Interviewer: The target is a DUF397 domain-containing protein from Nocardia, possibly just one domain of it.

Target sequence: MATTAGARSGDTGWFTSSRSNNGNQCVEVRFDGEAVLIRDSKYRRDPAADPAAEPVITVPAALWSDFLGALRAGRPHPGLGTEPTADGGMLLRHGTITLRYTAAEWQAFLAGVHDREFDRALAAPGR

Starting 86-residue minibinder: ESLEEKYKRYLEEFRRLAAEGRREEIIKLFEKVLEEFIKDLSPEQQEKVRKFFELFYEQFKKQKDFAAGGENFLESLLYYVEALRQ

Here is the predicted structure of the unmutated complex.
């Protein structure tokens, strides 16, 4: 089932956009039944970071599908906040969890969104 | 009491428990909140929400820092239930 999604992050079921470079600096996504999990690959590259404290956004699959649609339309989504950073990156927020992405990471993610690489429930474009 | 008023009340209770490190009581709170939020949904809709909770719950139990994850759960639950009610 790898298909068009490109690189997987090891055997954990996490994957990134095919436009990401080698998976070291990327938006990582995992589909798990009715849930979608989102994390930042940079967290695990910090030797001081506590693995048990890694921030992971977990949202219902329906919320994720709506969010992807909003991204393609260039619109905000009430369930997953986005805020551009001064250096051209992006903050992604849900609850009090904030994930920070660089411009390159976010652009690769958006390219994957437009290429339908993150559409779990959208096997057929007709929805 | 509206669903949003329940959410705000349970969020405050969750924060209080999280600040005191009371993980087991948080788990019991989430089980209670889940059933209260889904009680008026169809059986099929309830099953979908319960499956989401089961997946989140397993991840939540493994984490040492559960404060941010718990708020994430409560927001997702409210969103999911409100979306299904439409």
């Amino acid at each position: 089932m790898a298909t068009t999604a490109g690189a997987r992050s090891g055997d954990t079921g996490w994957f990134t956009s095919s436009r990401s470079n080698n998976g070291n600096q990327c938006v990582e996504v995992r589909f798990d039944g009715e849930a979608v999990l989102i994390r930042d690959s940079k967290y695990r590259r910090d030797p001081a970071a506590d693995p048990a404290a890694e921030p992971v956004i977990t949202v219902p699959a329906a919320l994720w599908s709506d969010f992807l649609g909003a991204l393609r339309a260039g619109r905000p989504h009430p369930g997953l906040g986005t805020e551009p950073t001064a250096d051209g990156g992006m903050l992604l927020r849900h609850g009090t969890i904030t994930l920070r992405y660089t411009a390159a990471e976010w652009q690769a993610f958006l390219a994957g969104v437009h290429d339908r690489e993150f559409d779990r429930a959208l096997a057929a474009p007709g929805r | 009491e509206s669903l949003e008023e329940k959410y705000k009340r349970y969020l405050e209770e969750f924060r209080r428990l999280a600040a005191e490190g009371r993980r087991e009581e948080i788990i019991k709170l989430f089980e209670k909140v889940l059933e209260e939020f889904i009680k008026d949904l169809s059986p099929e809709q309830q099953e979908k929400v319960r499956k989401f909770f089961e997946l989140f719950y397993e991840q939540f139990k493994k984490q040492k820092d559960f404060a941010a994850g718990g708020e994430n759960f409560l927001e997702s639950l409210l969103y999911y239930v409100e979306a299904l009610r439409q």

Where does the binder sit?

Designer: Its third and fourth helices cover strand residues including the target's A35, L37 and T58 to P60, and reach target E34 and H94. All structures and binding effects here come from computation, not measurement.

Interviewer: Mutations are in the binder, and each variant is compared with the working design, the best so far. What does Y80->E do?

Designer: Its predicted effect is negative. Binder Y80, on helix 4, hydrogen-bonds to target E34 and rests against target P60. Glutamate removes the ring and could repel E34, though the variant has no reliable pose to show it.

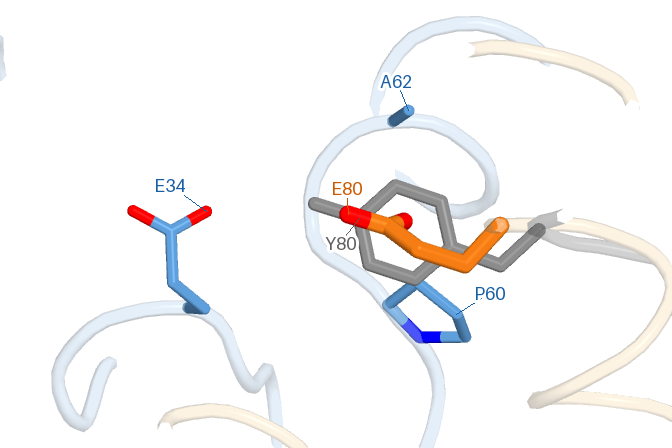
Y80->E near target E34, P60 and A62, with the old side chain gray, the new one orange and target residues blue. Each close-up shows one of several predicted models, with close polar atoms joined by dashes; the description keeps to bonds found in a majority of the models.

Interviewer: And F56->N/A68->Y/S76->H/Y80->I?

Designer: It underperforms in silico. Binder F56 normally touches target T58, while binder S76 hydrogen-bonds to the T58 backbone and target H94. Histidine may crowd that spot, but with four mutations and an uncertain placement, none can be singled out.

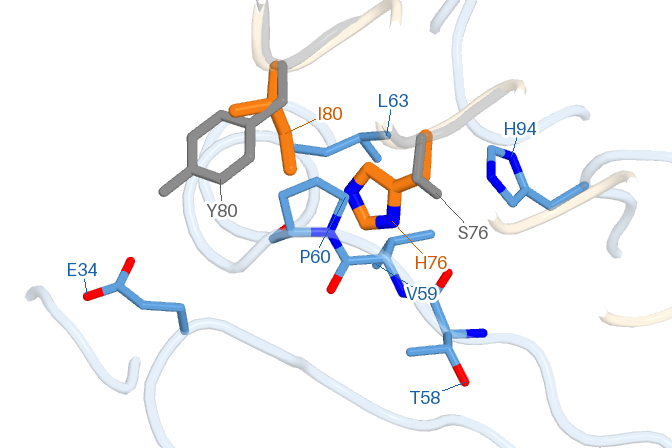
S76->H/Y80->I, laid onto the earlier design's pose, near target E34, T58, P60 and H94.

Interviewer: What about F52->M/F56->A/Q63->L/E71->D?

Designer: This scores below the working design. Binder F52, on helix 3, lies across target E34, A35, T58, V59 and P60, and binder E71 hydrogen-bonds to target T96. The new contacts are unclear, but removing two aromatic rings plausibly loosens the packing.

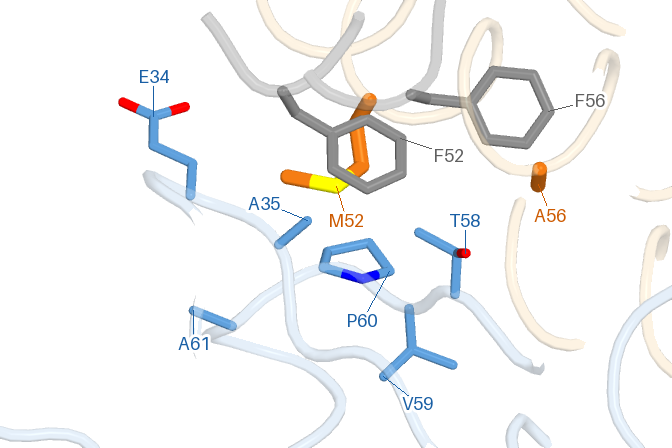
F52->M/F56->A beside target E34, A35 and T58 to P60.

Interviewer: How does K48->L/K64->E/E75->A fare?

Designer: It is predicted to diminish binding. Alanine cannot keep binder E75's hydrogen bond to the target G95 backbone, and the charge reverses at binder 64, beside target A52. Either could matter, but no dependable pose emerges.

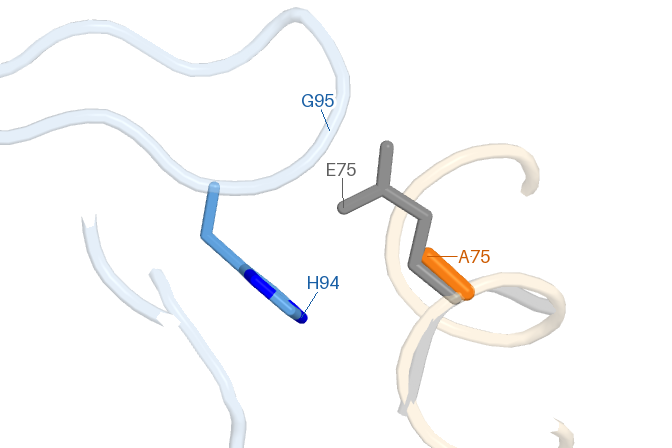
E75->A, laid onto the earlier design's pose, near target H94 and G95.

Interviewer: And K51->L/K64->I?

Designer: The predicted effect is negative, so the starting design stays. Binder K51 only grazes target E34, and binder K64 leans on target A52 from a loop. Losing positive charges near an acidic surface may hurt, although the variant's position is unresolved.

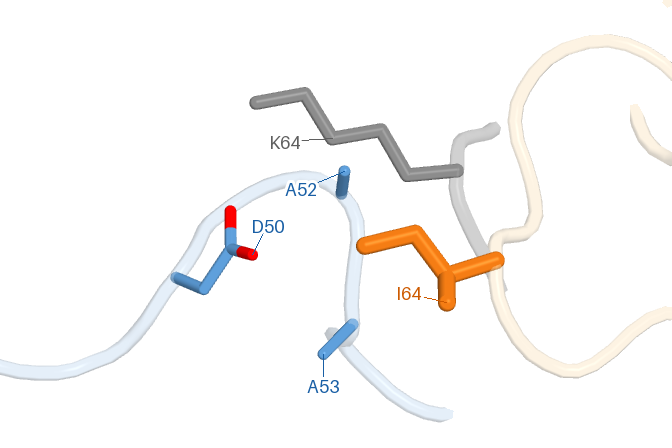
K64->I near target D50, A52 and A53.

Interviewer: What comes of L55->I/Q59->E?

Designer: It scores far above the start and becomes the working design. On helix 3, isoleucine covers target D32 and A35 as leucine does. Binder E59 still touches target L37 and adds a salt bridge to target R30. That charge pair is the likeliest reason, though neither mutation is isolated. Elsewhere, binder Q63 gains a hydrogen bond to the target backbone and binder N72 loses one.

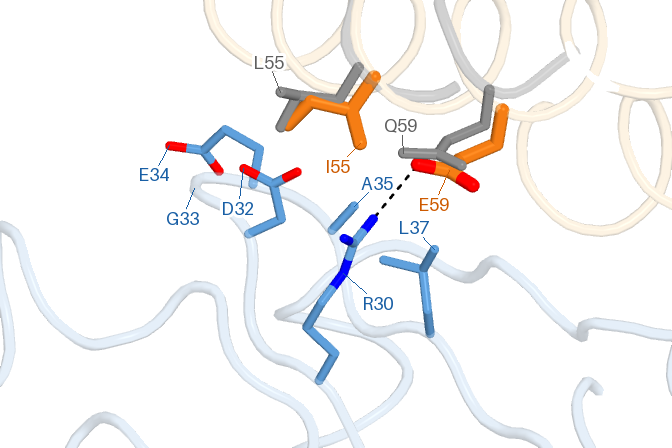
L55->I/Q59->E with target R30, D32, A35 and L37.

Interviewer: What about K62->I/K64->H/E75->S/Y79->S?

Designer: It underperforms badly in silico. Binder Y79 lies against target L63 and H77 and hydrogen-bonds to target D66 and H77, while binder E75 reaches the target G95 backbone. Serines are probably too short for these roles, but the variant cannot be placed with confidence.

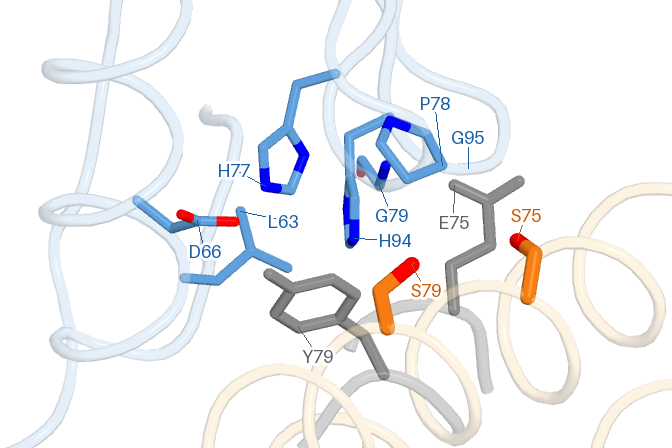
Y79->S/E75->S near target L63, D66, H77, H94 and G95.

Interviewer: And N72->Q alone?

Designer: That is predicted to boost binding, and it is kept. Asparagine at this helix 4 position touches target I97, whereas glutamine, one carbon longer, also reaches target H94. The reach apparently outweighs the hydrogen bonds lost from binder S76 and Y80.

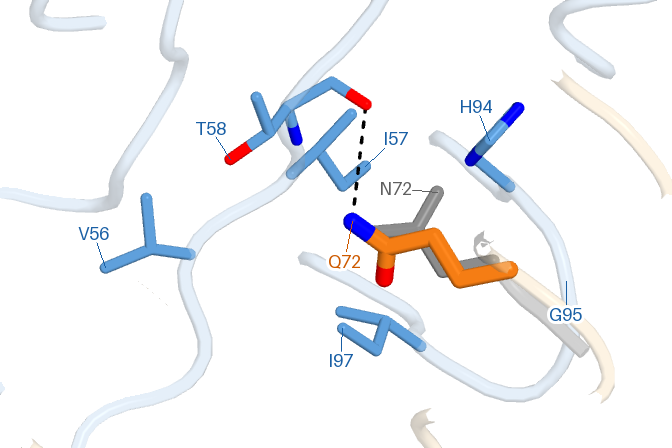
N72->Q among target T58, H94 and I97.

Interviewer: How does K32->R/K48->R/Q63->N/A83->L do?

Designer: It outperforms the working design in silico, so all four carry forward. Binder N63, in the loop, keeps the hydrogen bond to the target E54 backbone and adds contact with target A53. Binder Q72 also gains a hydrogen bond to the target V56 backbone. The other three new residues hardly meet the target, so the credit is uncertain.

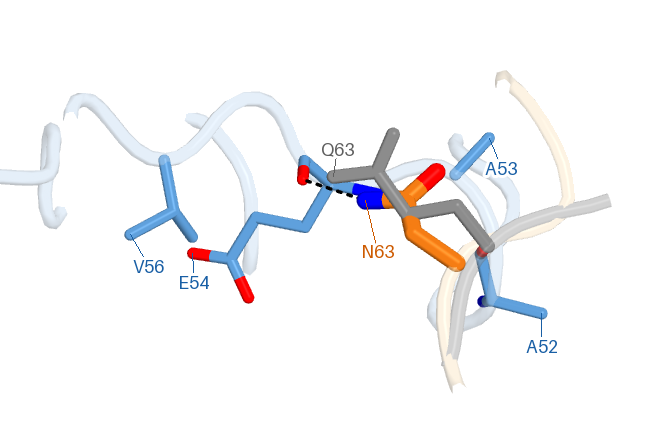
Q63->N beside target A52, A53, E54 and V56.

Interviewer: What does D65->E/S76->V give?

Designer: A strongly negative predicted effect. Binder 65 has no lasting target contact either way. At binder 76, valine touches target P60 and H94 but gives up serine's hydrogen bond to H94, suggesting that this spot suits something small and polar.

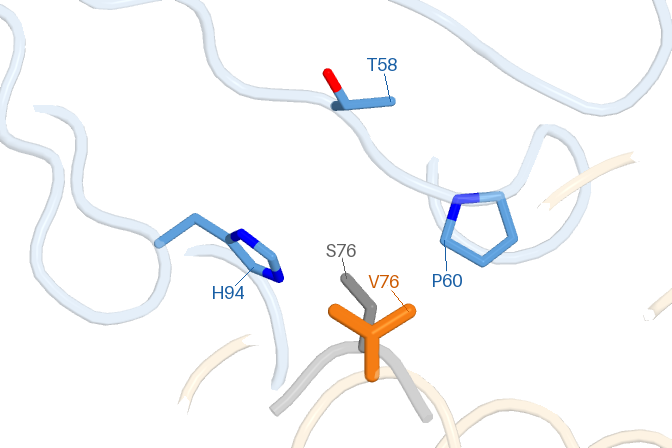
S76->V with target T58, P60 and H94.

Interviewer: And K51->R/F52->L/Y79->F?

Designer: It scores below the working design. Leucine at binder 52 no longer reaches target T58 and V59, and phenylalanine at binder 79 loses the hydrogen bond to target H77. Either loss could contribute. Binder R51 makes no steady contact.

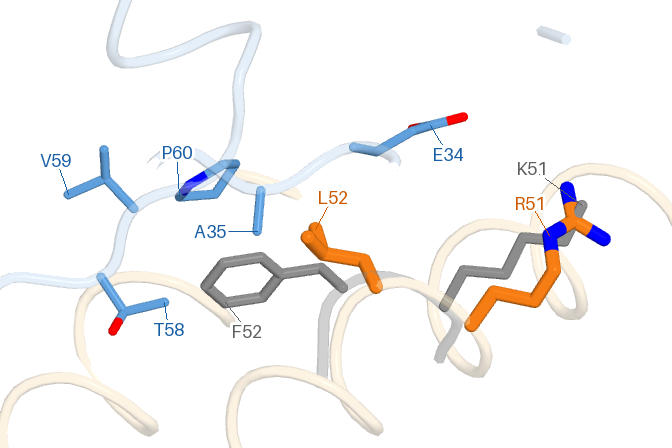
F52->L/K51->R near target E34, A35 and T58 to P60.

Interviewer: What about E59->S/K62->Y/N63->H/E75->L?

Designer: This set is predicted to diminish binding. Binder H63 adds a hydrogen bond to the target A52 backbone, and binder L75 trades target G95 for H94. However, serine at binder 59 loses both the salt bridge to target R30 and the contact with target L37, which may be the main cost.

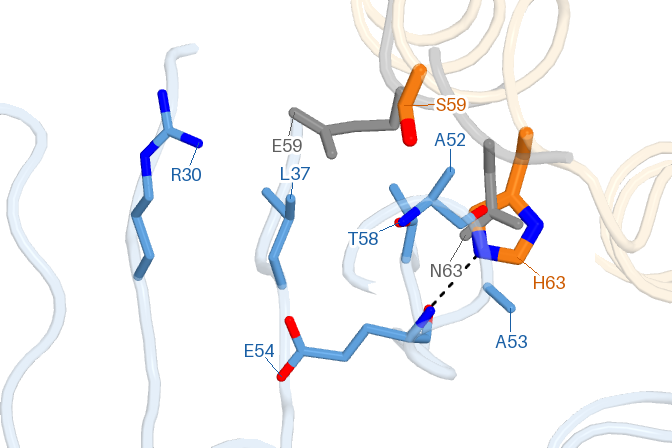
N63->H/E59->S with target R30, L37 and A52 to E54.

Interviewer: And F52->Q/L83->M?

Designer: It scores far below the working design. Binder L83 only brushes target A62 and D66, so suspicion falls on replacing binder F52's broad ring with a polar side chain. There is no trustworthy pose to confirm that.

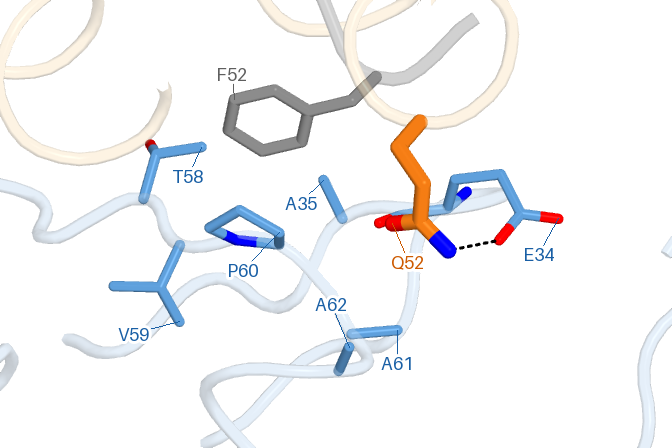
F52->Q beside target E34, A35 and T58 to P60.

Interviewer: How does K64->R/E75->L/Y80->W fare?

Designer: The predicted effect is positive, and all three join the working design. Binder R64 keeps lysine's salt bridge to target D50 and its backbone hydrogen bond with target A52. Binder L75 rests on target H94 instead of bonding to target G95, and binder W80 covers target E34 and P60 without tyrosine's hydrogen bond. Binder R48 also gains a salt bridge to E34. Added nonpolar packing and that charge pair may both help.

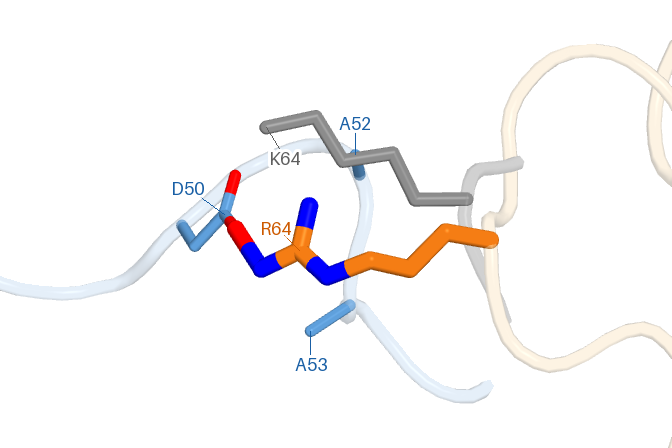
K64->R near target D50, A52 and A53.

Interviewer: What does F52->L/Q72->N do?

Designer: It is predicted to diminish binding sharply. Binder L52 again misses target T58 and V59. Binder N72 keeps glutamine's hydrogen bonds but no longer packs against T58. Both mutations thus uncover the same strand, a plausible cause that agrees with the earlier variants at these positions.

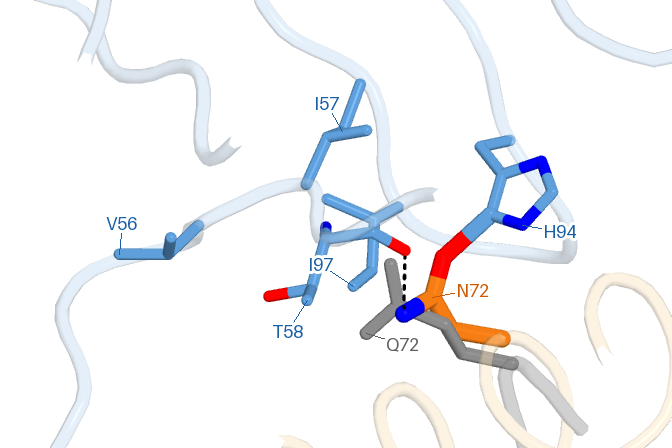
Q72->N among target T58, H94 and I97.

Interviewer: And R48->E/I55->V/A68->F/E71->P?

Designer: In silico, it underperforms by a wide margin. Binder E48 replaces a salt bridge with a like charge beside target E34, and proline at binder 71 may disturb helix 4. Binder V55 retains target D32 and A35, and binder F68 meets target I97, making those two less obvious suspects.

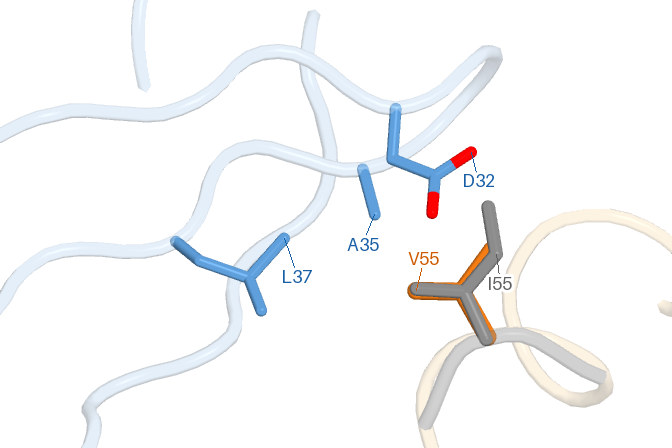
I55->V beside target D32, A35 and L37.

Interviewer: Which design is best overall?

Designer: The one carrying K32->R/K48->R/L55->I/Q59->E/Q63->N/K64->R/N72->Q/E75->L/Y80->W/A83->L. It scores far above the start, and its interface is predicted with confidence.

Final sequence: ESLEEKYKRYLEEFRRLAAEGRREEIIKLFERVLEEFIKDLSPEQQERVRKFFEIFYEEFKKNRDFAAGGEQFLLSLLYWVELLRQ

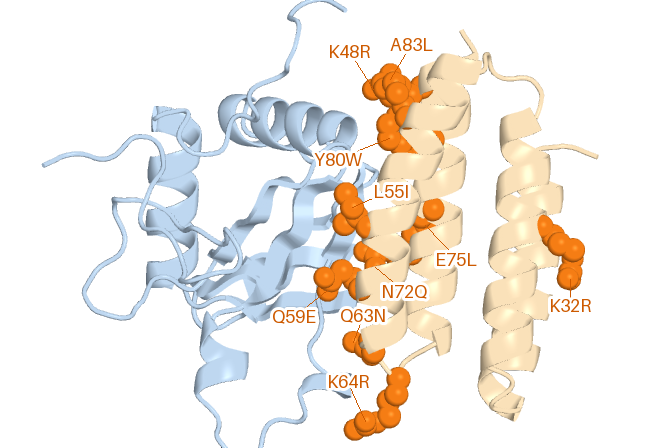
The final complex, with the target pale blue, the binder pale orange and side chains that differ from the start as orange spheres.

Interviewer: What does this target want from a binder?

Designer: The predictions favor close packing over the target's T58 to P60 strand and H94. On the binder, that means phenylalanines at 52 and 56, glutamine at 72, a small polar serine at 76, tyrosine at 79 and a large aromatic at 80, supported by aliphatic residues at 55 and 75. Around this, they favor opposite charges: binder E59 with target R30, binder R48 with target E34, and binder R64 with target D50. They disfavor shrinking binder 52 or 72, valine at 76, and acids at 48 or 80, near target E34. Only positions 72 and 80 have single-mutation evidence, so the rest is inferred from combined changes.